Designing a minibinder against a Lon N-terminal domain

The target was a Lon N-terminal domain-containing protein from Halobacteriovorax, possibly just one domain of it. Its site combined a group of strands with a neighbouring, largely hydrophobic helical surface, and carried charged residues of both signs. All structures and binding effects described here came from computation, not measurement.

Target sequence: MSRPFLEELAYFSRDYYYPKMSKIVFIFPLPKISLQPGTRKPLNIFEPRYLQMVKDACAKNIPIALAYGLLEGDKAVESSCVSILHEALPHIHKTLCMGVPEVVQECADGSMVIMLPGKIKGKVTKVIDSSAPYIICEYEELLDQNELKPENILLLRRLKTQLEKWVSKTVKLECQKDILNPCLTQPCRIVGLYVELLIESPEIKQEILEMSDINDKIQYLIFNC

Starting binder, 80 residues: MEEEELERKVEKVVRAFKRVEEELRERAEEDEELKEKFKGMFEWFEEKIERAENSGEPEDYEDVALTLLLFLIFLAEELR

Computed backbone of the complex, before any changes:
């Protein structure tokens, strides 16, 4: 008891011994694609710089954020030149959702399939100067209020019903309810999936992401979409 | 949290995964590239299911279901 306990305390003290270390995120700029808290996003990764970014994120336990804000048809996203991406940064929305990627499959052609969880919502505060072929930023974590108010229960149920209908048209498998029902127990997850799957406008997805209260998100979706 | 209720939820997710696996294997039977892609994916999902079963936490089983759902949607878009 005594010796192992002291070593565990030293580990915690080491973390506090280096206070104020900035939180780091890798930026994956994608047009028209976002990540909502409480959801996950499967991605095909095929560009060498983003393959490297995924490997580095996994090895260092650093999150990747999907960033909306690049202009439609912006060739900077397709470029290997990081300096062009740095010039696009003023146009990227700074409120982002992020998580440490999981590699699902490394494909024979060198590409990979990843699962990116929406675990953390954060605000980008600073770009870090780096020789890496991808953008590295500091961020501050943002905390959402996810408790559902009673007056919004029926509104959330309407969103849930629309989501269920959409999924049943898209997936077309007999077991859909057994998969979907466990996903739809938390208001944050219902709202996140609704936005990810049913909202086409990236601007609306970003507006929802920037709201901190689940009840405001629900009312916005019901009355403006 | 009742242990019997959690066990029933886990069983439903496991059965749904097995039905999905069978359905996707049938769809991929004529496409060797797709068949190879699914092989690694199913192994990865089996590992996630085992972790959730071992932990016994409701959130872990819900996470497996969420992940499976989103992969089915992702694959439906790729098969289009």
């Amino acid at each position: 008891m005594s010796r192992p306990f002291l070593e565990e305390l030293a580990y915690f003290s080491r973390d506090y011994y280096y206070p104020k270390m900035s939180k780091i995120v890798f930026i994956f700029p994608l047009p028209k694609i976002s990540l909502q808290p409480g959801t996950r996003k499967p991605l095909n990764i095929f560009e060498p710089r983003y393959l490297q970014m995924v490997k580095d994120a996994c090895a260092k336990n650093i999150p990747i954020a999907l960033a909306y804000g690049l202009l439609e048809g912006d060739k900077a996203v397709e470029s290997s030149c990081v300096s062009i991406l740095h010039e696009a940064l003023p146009h990227i929305h700074k409120t982002l959702c992020m998580g440490v990627p999981e590699v699902v499959q490394e494909c024979a052609d060198g590409s990979m399939v990843i699962m990116l969880p929406g675990k953390i919502k954060g605000k980008v505060t600073k770009v870090i100067d780096s020789s890496a072929p991808y953008i590295i930023c500091e961020y501050e974590e943002l905390l959402d209020q996810n408790e559902l108010k009673p007056e919004n229960i029926l509104l959330l149920r309407r969103l849930k019903t629309q989501l269920e209908k959409w999924v049943s048209k898209t997936v077309k498998l007999e077991c859909q309810k057994d998969i979907l029902n466990p996903c739809l127990t938390q208001p944050c997850r219902i709202v996140g999936l609704y936005v990810e799957l049913l909202i086409e406008s990236p601007e609306i997805k970003q507006e929802i992401l920037e709201m901190s209260d689940i009840n405001d998100k629900i009312q916005y979706l019901i009355f403006n979409c | 949290m009742e242990e019997e209720e959690l066990e029933r939820k886990v069983e439903k997710v496991v059965r749904a995964f097995k039905r999905v696996e069978e359905e996707l294997r049938e769809r991929a039977e004529e496409d060797e590239e797709l068949k190879e892609k699914f092989k690694g994916m199913f192994e990865w999902f089996e590992e996630k299911i085992e972790r959730a079963e071992n932990s016994g936490e409701p959130e872990d089983y819900e996470d497996v279901a969420l992940t499976l759902l989103l992969f089915l949607i992702f694959l439906a878009e790729e098969l289009r």

The binder had three helices. Helix 1 lay along target Leu173, Cys175, Asp178 and Ile179, while helix 2 met the strands at target Glu102, Val104 and Met115. Helix 3 spanned both regions, from target Arg40 and Pro42 to Trp166, Cys183 and Leu193. Each trial changed the binder and was compared with the current lead, initially the starting design.

1. The A16E/L69K/L70A variant's engagement with the target likely faded sharply. Binder Ala16 had rested against target Cys175 and Ile179, whereas glutamate put a negative charge near target Asp178. Binder Lys69 only grazed target Leu180, which leucine had covered along with Cys183, and binder Ala70 no longer reached target Leu193. Placing charges against hydrophobic surface plausibly cost the most, though no change was tested alone.

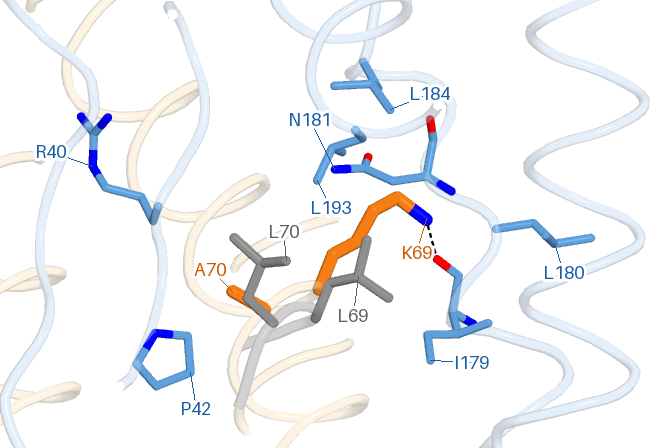
L69K and L70A near target Arg40, Pro42, Leu180 and Leu193, with old side chains gray, new ones orange and target residues blue. Only one of the repeated predictions is pictured each time, with dashes for its possible hydrogen bonds; some don't hold up in repeat predictions, and the text doesn't count them.

2. The predicted effect of W44N/D63W was weaker binding. The broad ring of binder Trp44 had covered target Glu102, Val104 and Met115, but asparagine retained only Val104. Binder Trp63 lay against target Arg40 without the salt bridge that aspartate had supplied. A new bridge from binder Glu62 to target Arg189 apparently could not compensate.

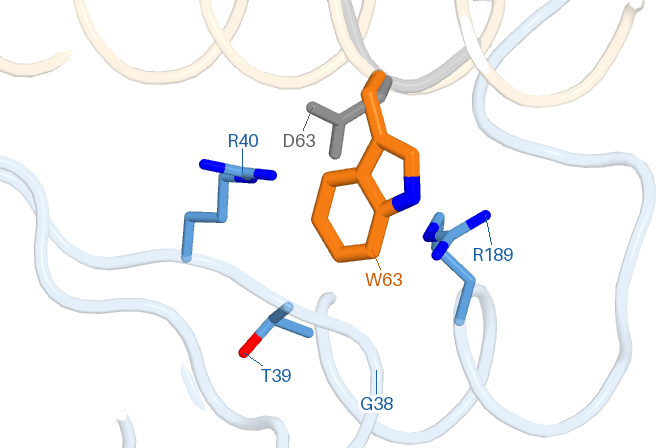
D63W beside target Thr39, Arg40 and Arg189.

3. With V10F/F74W made, binding was predicted to improve. Binder Phe74 had met target Pro42, and the larger tryptophan extended across the strands to target Asn44 and Val113 as well. Binder position 10 had no lasting contact either way, so the wider ring was the more evident explanation, although an effect within the binder remained possible. This variant became the current lead.

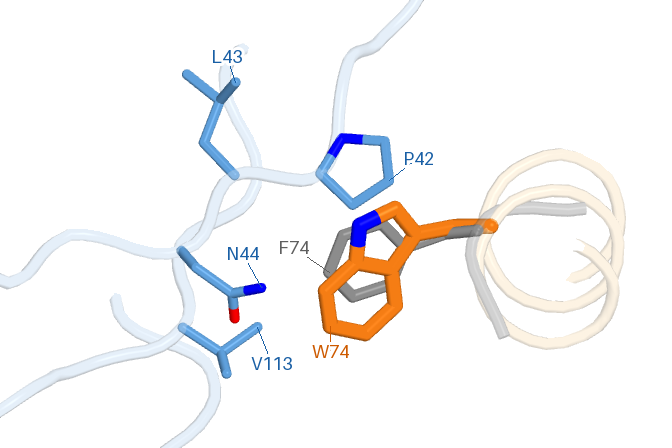
F74W against target Pro42, Asn44 and Val113.

4. The short version for E23Q/L72W/W74N was worse predicted binding. Binder Asn74 held target Pro42 but gave up Asn44 and Val113. Binder Trp72 met the same target Val171 and Leu173 as leucine had, and binder position 23 still only brushed Leu173. The lost coverage again suggested that position 74 benefited from a large ring.

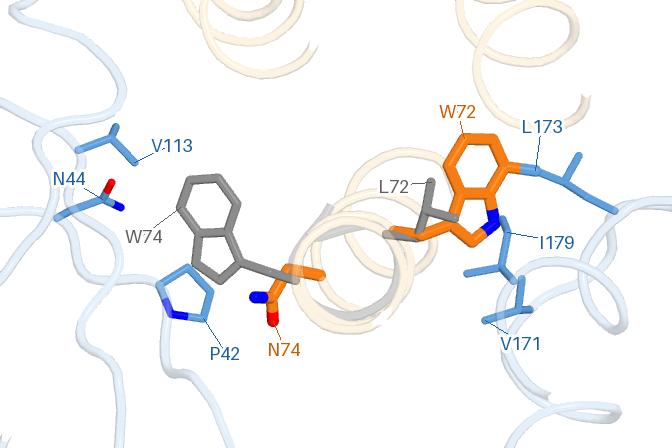
L72W and W74N with target Pro42, Asn44, Val113, Val171 and Leu173.

5. With M41Q/L66F, the modelled association seemed to deteriorate. Binder Met41 had rested on target Val104, while glutamine only skimmed Val104, Gln105 and Val113. Binder Phe66 kept most of leucine's neighbours but lost target Arg40, and a salt bridge from binder Arg19 to target Glu174 disappeared. The loss could not be assigned to either change.

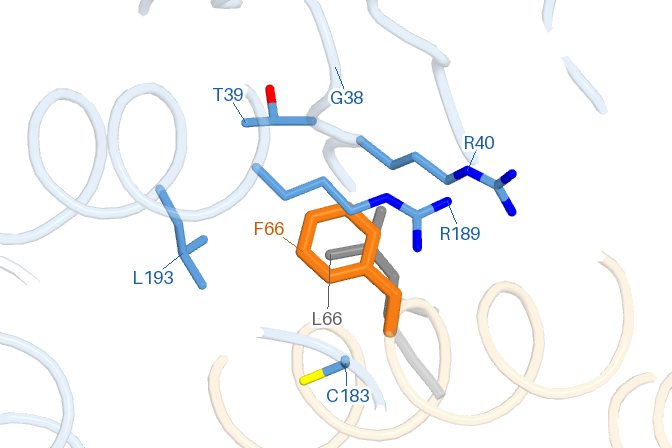
L66F among target Thr39, Arg40, Cys183, Arg189 and Leu193.

6. The predicted verdict on K9N/M41Q/L70V was beneficial. This time binder Gln41 both lay against target Val104 and hydrogen-bonded to Gln105, so its placement seemed to depend on context. Binder Val70 traded target Leu193 for Pro42 and Met115 while keeping Arg40, and binder position 9 stayed off the target. Binder Lys37 replaced Glu36 in a backbone hydrogen bond to target Gln105, and binder Trp44 gained a bond to the backbone of target Val103. A closer fit to the strands may have explained the gain, and all three changes entered the current lead.

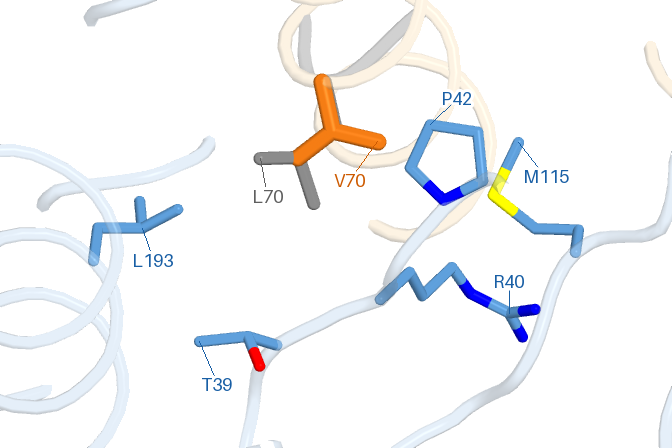
L70V near target Arg40, Pro42, Met115 and Leu193.

7. The V64T/L66F variant's engagement with the target likely remained steady. Binder position 64 had no stable contact before or after. Binder Phe66 exchanged target Cys183 for Leu184 and this time kept Arg40. Helix 1 gained contacts with target Ile179 and Pro182, but binder Lys48 lost its salt bridge to target Glu102. Gains and losses may have cancelled, and the current lead stayed.

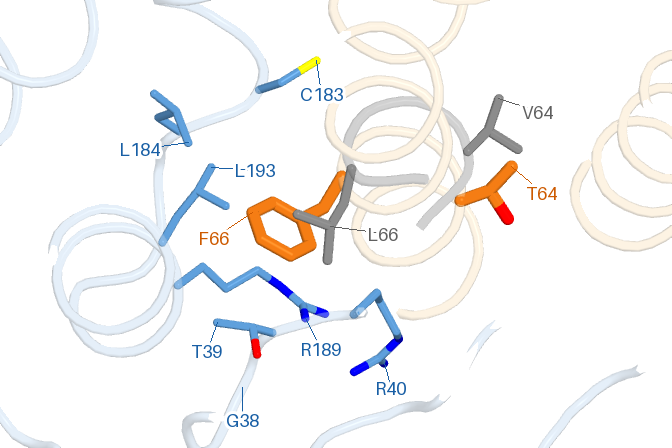
L66F, made with V64T, near target Arg40, Cys183, Leu184 and Leu193.

8. The expected effect of E23T/A65T was that binding weakened. Binder Thr23 lost the light touch that glutamate had on target Leu173. Binder Ala65 had sat against target Pro182, but threonine met Cys183 instead, while binder Leu66 lost Cys183 and Arg40. The bridge from binder Glu62 to target Arg189 also went, suggesting that a branched side chain at 65 had unsettled its neighbours.

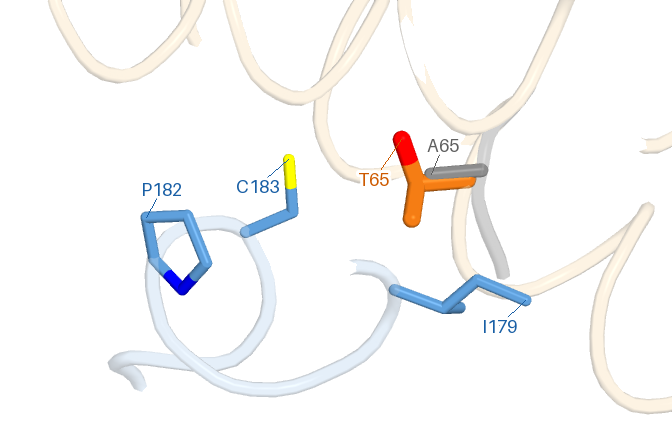
A65T beside target Ile179, Pro182 and Cys183.

9. Making E36I/K37E/L66I left computed binding about the same. Binder position 36 still only brushed target Gln105, and position 37 kept its backbone hydrogen bond to that residue despite the reversed charge. Binder Ile66 retained target Cys183 and Leu193 but let go of Thr39, Arg40 and Arg189, hinting that the hydrophobic partners mattered more. The changes were not carried forward.

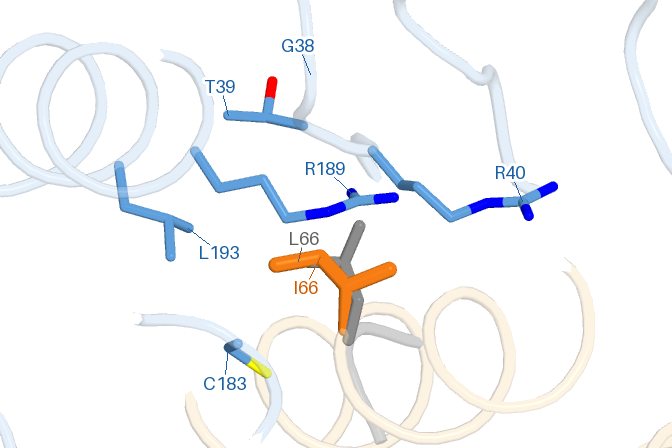
L66I among target Thr39, Arg40, Cys183, Arg189 and Leu193.

10. For W44N/I73W, the short version was a prediction of much worse binding. Binder Asn44 again kept only target Val104, losing Glu102, Met115 and the hydrogen bond to the Val103 backbone. Binder Gln41 also lost its bond to target Gln105. Binder Trp73 found no partners beyond isoleucine's, target Trp166 and Leu197, and may have crowded them. Both trials removing binder Trp44 had fared poorly, though each included another change.

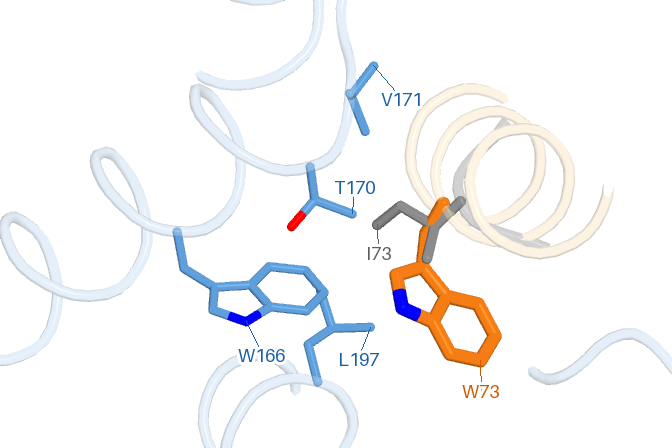
I73W near target Trp166, Thr170, Val171 and Leu197.

11. With V70A/F71Y, the computed association seemed to improve. Binder Ala70 kept target Arg40 and Pro42 while releasing Met115, and binder Tyr71 just reached Pro42, where phenylalanine had made no lasting contact. Binder Arg51 gained a salt bridge to target Glu102 and binder Leu69 reached target Leu193, although binder Trp74 lost target Asn44. The smaller side chain may have let helix 3 settle differently; it also suggested that Ala70 had not been the main problem in trial 1. This variant became the current lead.

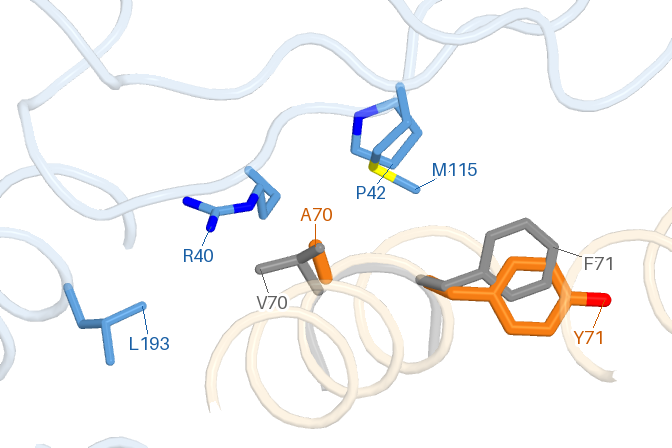
V70A and F71Y near target Arg40, Pro42 and Met115.

12. The predicted verdict on K37P/L69M was inconsequential. Binder Pro37 preserved the backbone hydrogen bond to target Gln105, which appeared indifferent to the side chain. Binder Met69 kept target Leu180 and swapped Cys183 and Leu193 for Val167, Gln176 and Ile179. A flexible hydrophobic residue seemed an adequate substitute for leucine, but the current lead was retained.

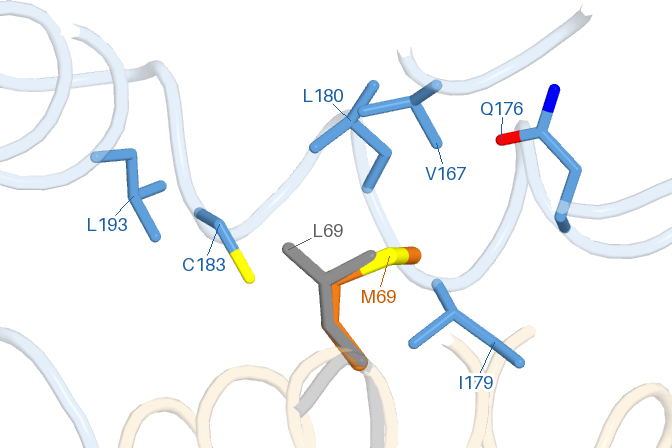
L69M among target Val167, Gln176, Ile179, Leu180, Cys183 and Leu193.

13. The K48Y/T67D variant's engagement with the target likely faded. Binder Tyr48 gave up lysine's salt bridge to target Glu102 and merely grazed Arg40. Binder Asp67 stayed against target Met115, as threonine had, and added a bridge to Arg40, while binder Asp63 gained one to target Lys119. The new ion pairs perhaps failed to repay the lost one and the cost of holding a charge against methionine.

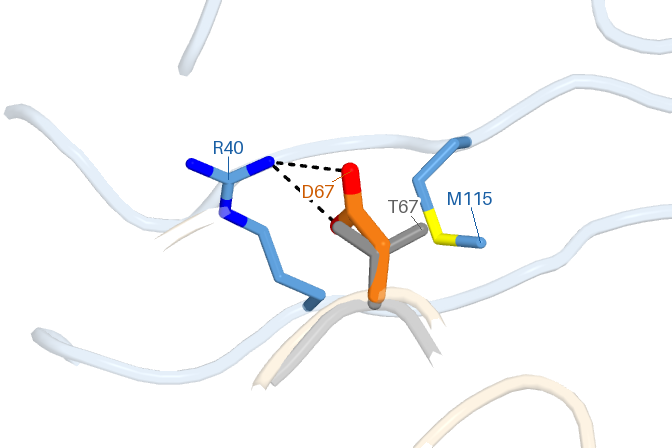
T67D beside target Arg40 and Met115.

14. The computed effect of E62K/A65S/L66Q was weaker binding. Binder Lys62 replaced the salt bridge to target Arg189 with a faint contact between like charges. Binder Ser65 loosened alanine's hold on target Pro182. Binder Gln66 hydrogen-bonded to the backbone of target Gly38 but lost Leu193, which both leucine and isoleucine had reached. Any of these could have contributed.

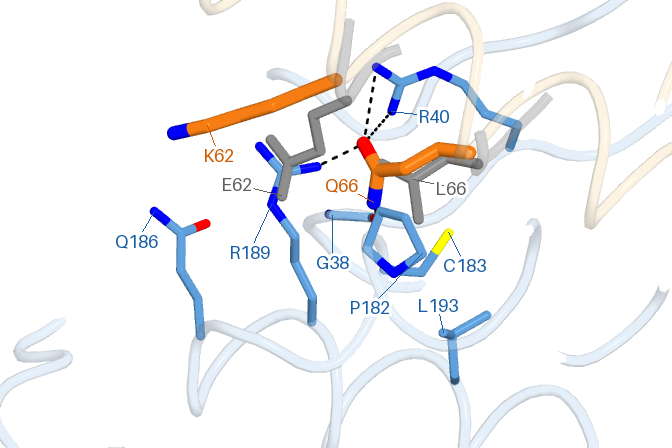
L66Q and E62K near target Gly38, Cys183, Gln186, Arg189 and Leu193.

15. With A16E/L66F made, binding was expected to be badly compromised. Binder Glu16 lost alanine's contacts with target Cys175 and Ile179 and only skimmed Leu173 and Gln176. Binder Phe66 gained target Gly38 and Thr39 but lost Cys183, and the bridge from binder Arg51 to target Glu102 vanished. Since L66F had been tolerated in trial 7, whereas both variants with A16E fell steeply, the glutamate was the stronger suspect.

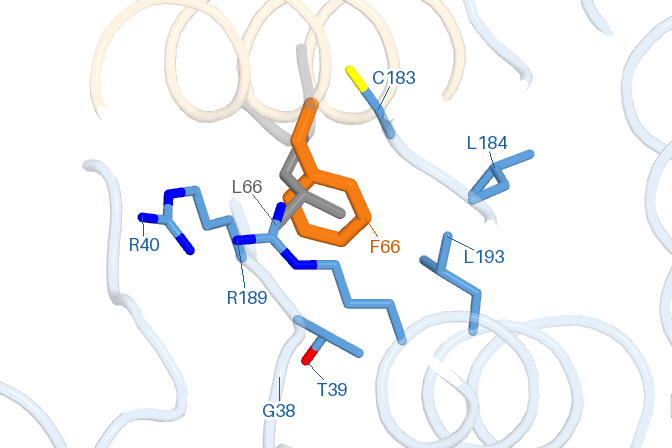
L66F near target Gly38, Thr39, Arg40, Cys183 and Leu193.

16. In short, V13F/L68Q/W74H gave much worse predicted binding. Binder Phe13 met target Ile179 and Pro182 more fully than valine had, but binder Gln68 abandoned leucine's contact with Ile179. Binder His74 kept target Pro42 without reaching Val113, and binder Trp44 lost target Met115. Hydrophobic coverage thus shrank on both parts of the site, which plausibly outweighed the added contacts.

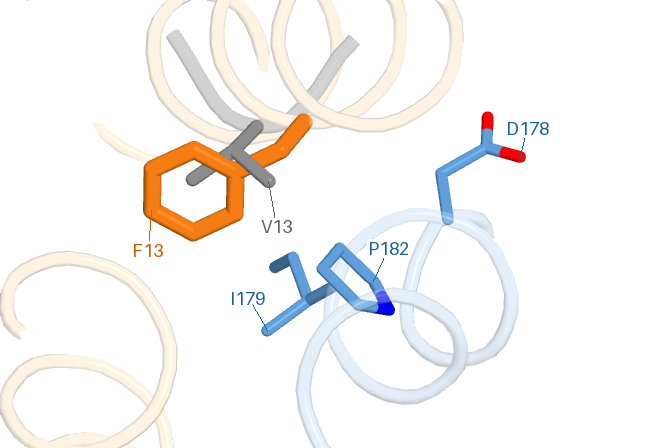
V13F beside target Asp178, Ile179 and Pro182.

17. With Y71D/I73V, the predicted association seemed to deteriorate. Binder Asp71 exchanged a slight contact with target Pro42 for one with Met115, bringing a charge near hydrophobic surface. Binder Val73 still met target Trp166 and Leu197, with less bulk than isoleucine. Binder Ala70 lost target Pro42, and binder Leu72 lost target Leu173. These modest shifts only partly explained the result.

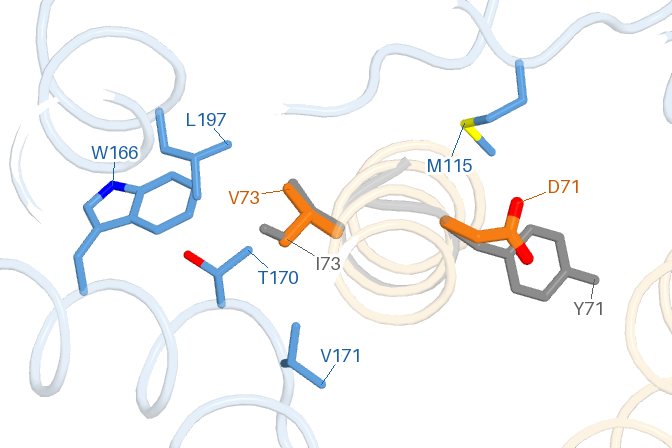
I73V and Y71D near target Met115, Trp166, Val171 and Leu197.

The best design overall was the one from trial 11, carrying K9N/V10F/M41Q/L70A/F71Y/F74W relative to the start. It was predicted to bind far better than the starting design, and its interface was modelled with confidence.

Final binder: MEEEELERNFEKVVRAFKRVEEELRERAEEDEELKEKFKGQFEWFEEKIERAENSGEPEDYEDVALTLLAYLIWLAEELR

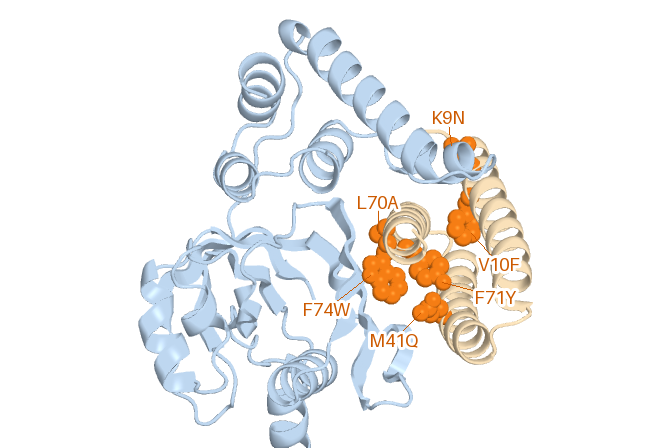
The final complex, with the target pale blue, the binder pale orange and side chains that differ from the start as orange spheres.

Because changes always came in groups, the preferences of this target remained inferences. On the strands, the predictions favored large aromatic side chains: binder Trp44 over target Val104 and Met115, and binder Trp74 over target Pro42 and Val113. Binder position 70 did well with a small residue, and binder Gln41 suited the site when it could hydrogen-bond to target Gln105.

On the helical surface, the predictions favored aliphatic residues at binder positions 66, 68, 69, 72 and 73, covering target Ile179, Leu180, Cys183, Leu193 and Trp166. Isoleucine at 66 and methionine at 69 were tolerated, while phenylalanine at 66 never accompanied a gain. Alanine was preferred at binder positions 16 and 65. Around these contacts, the favored design matched charges, with binder Lys48 and Arg51 facing target Glu102, binder Glu62 facing target Arg189, and binder Asp63 facing target Arg40.

The predictions argued against glutamate at binder position 16, polar or charged replacements at 66, 68 and 69, aspartate at 71, smaller polar residues in place of either interface tryptophan, and reversing the charge that faced target Arg189.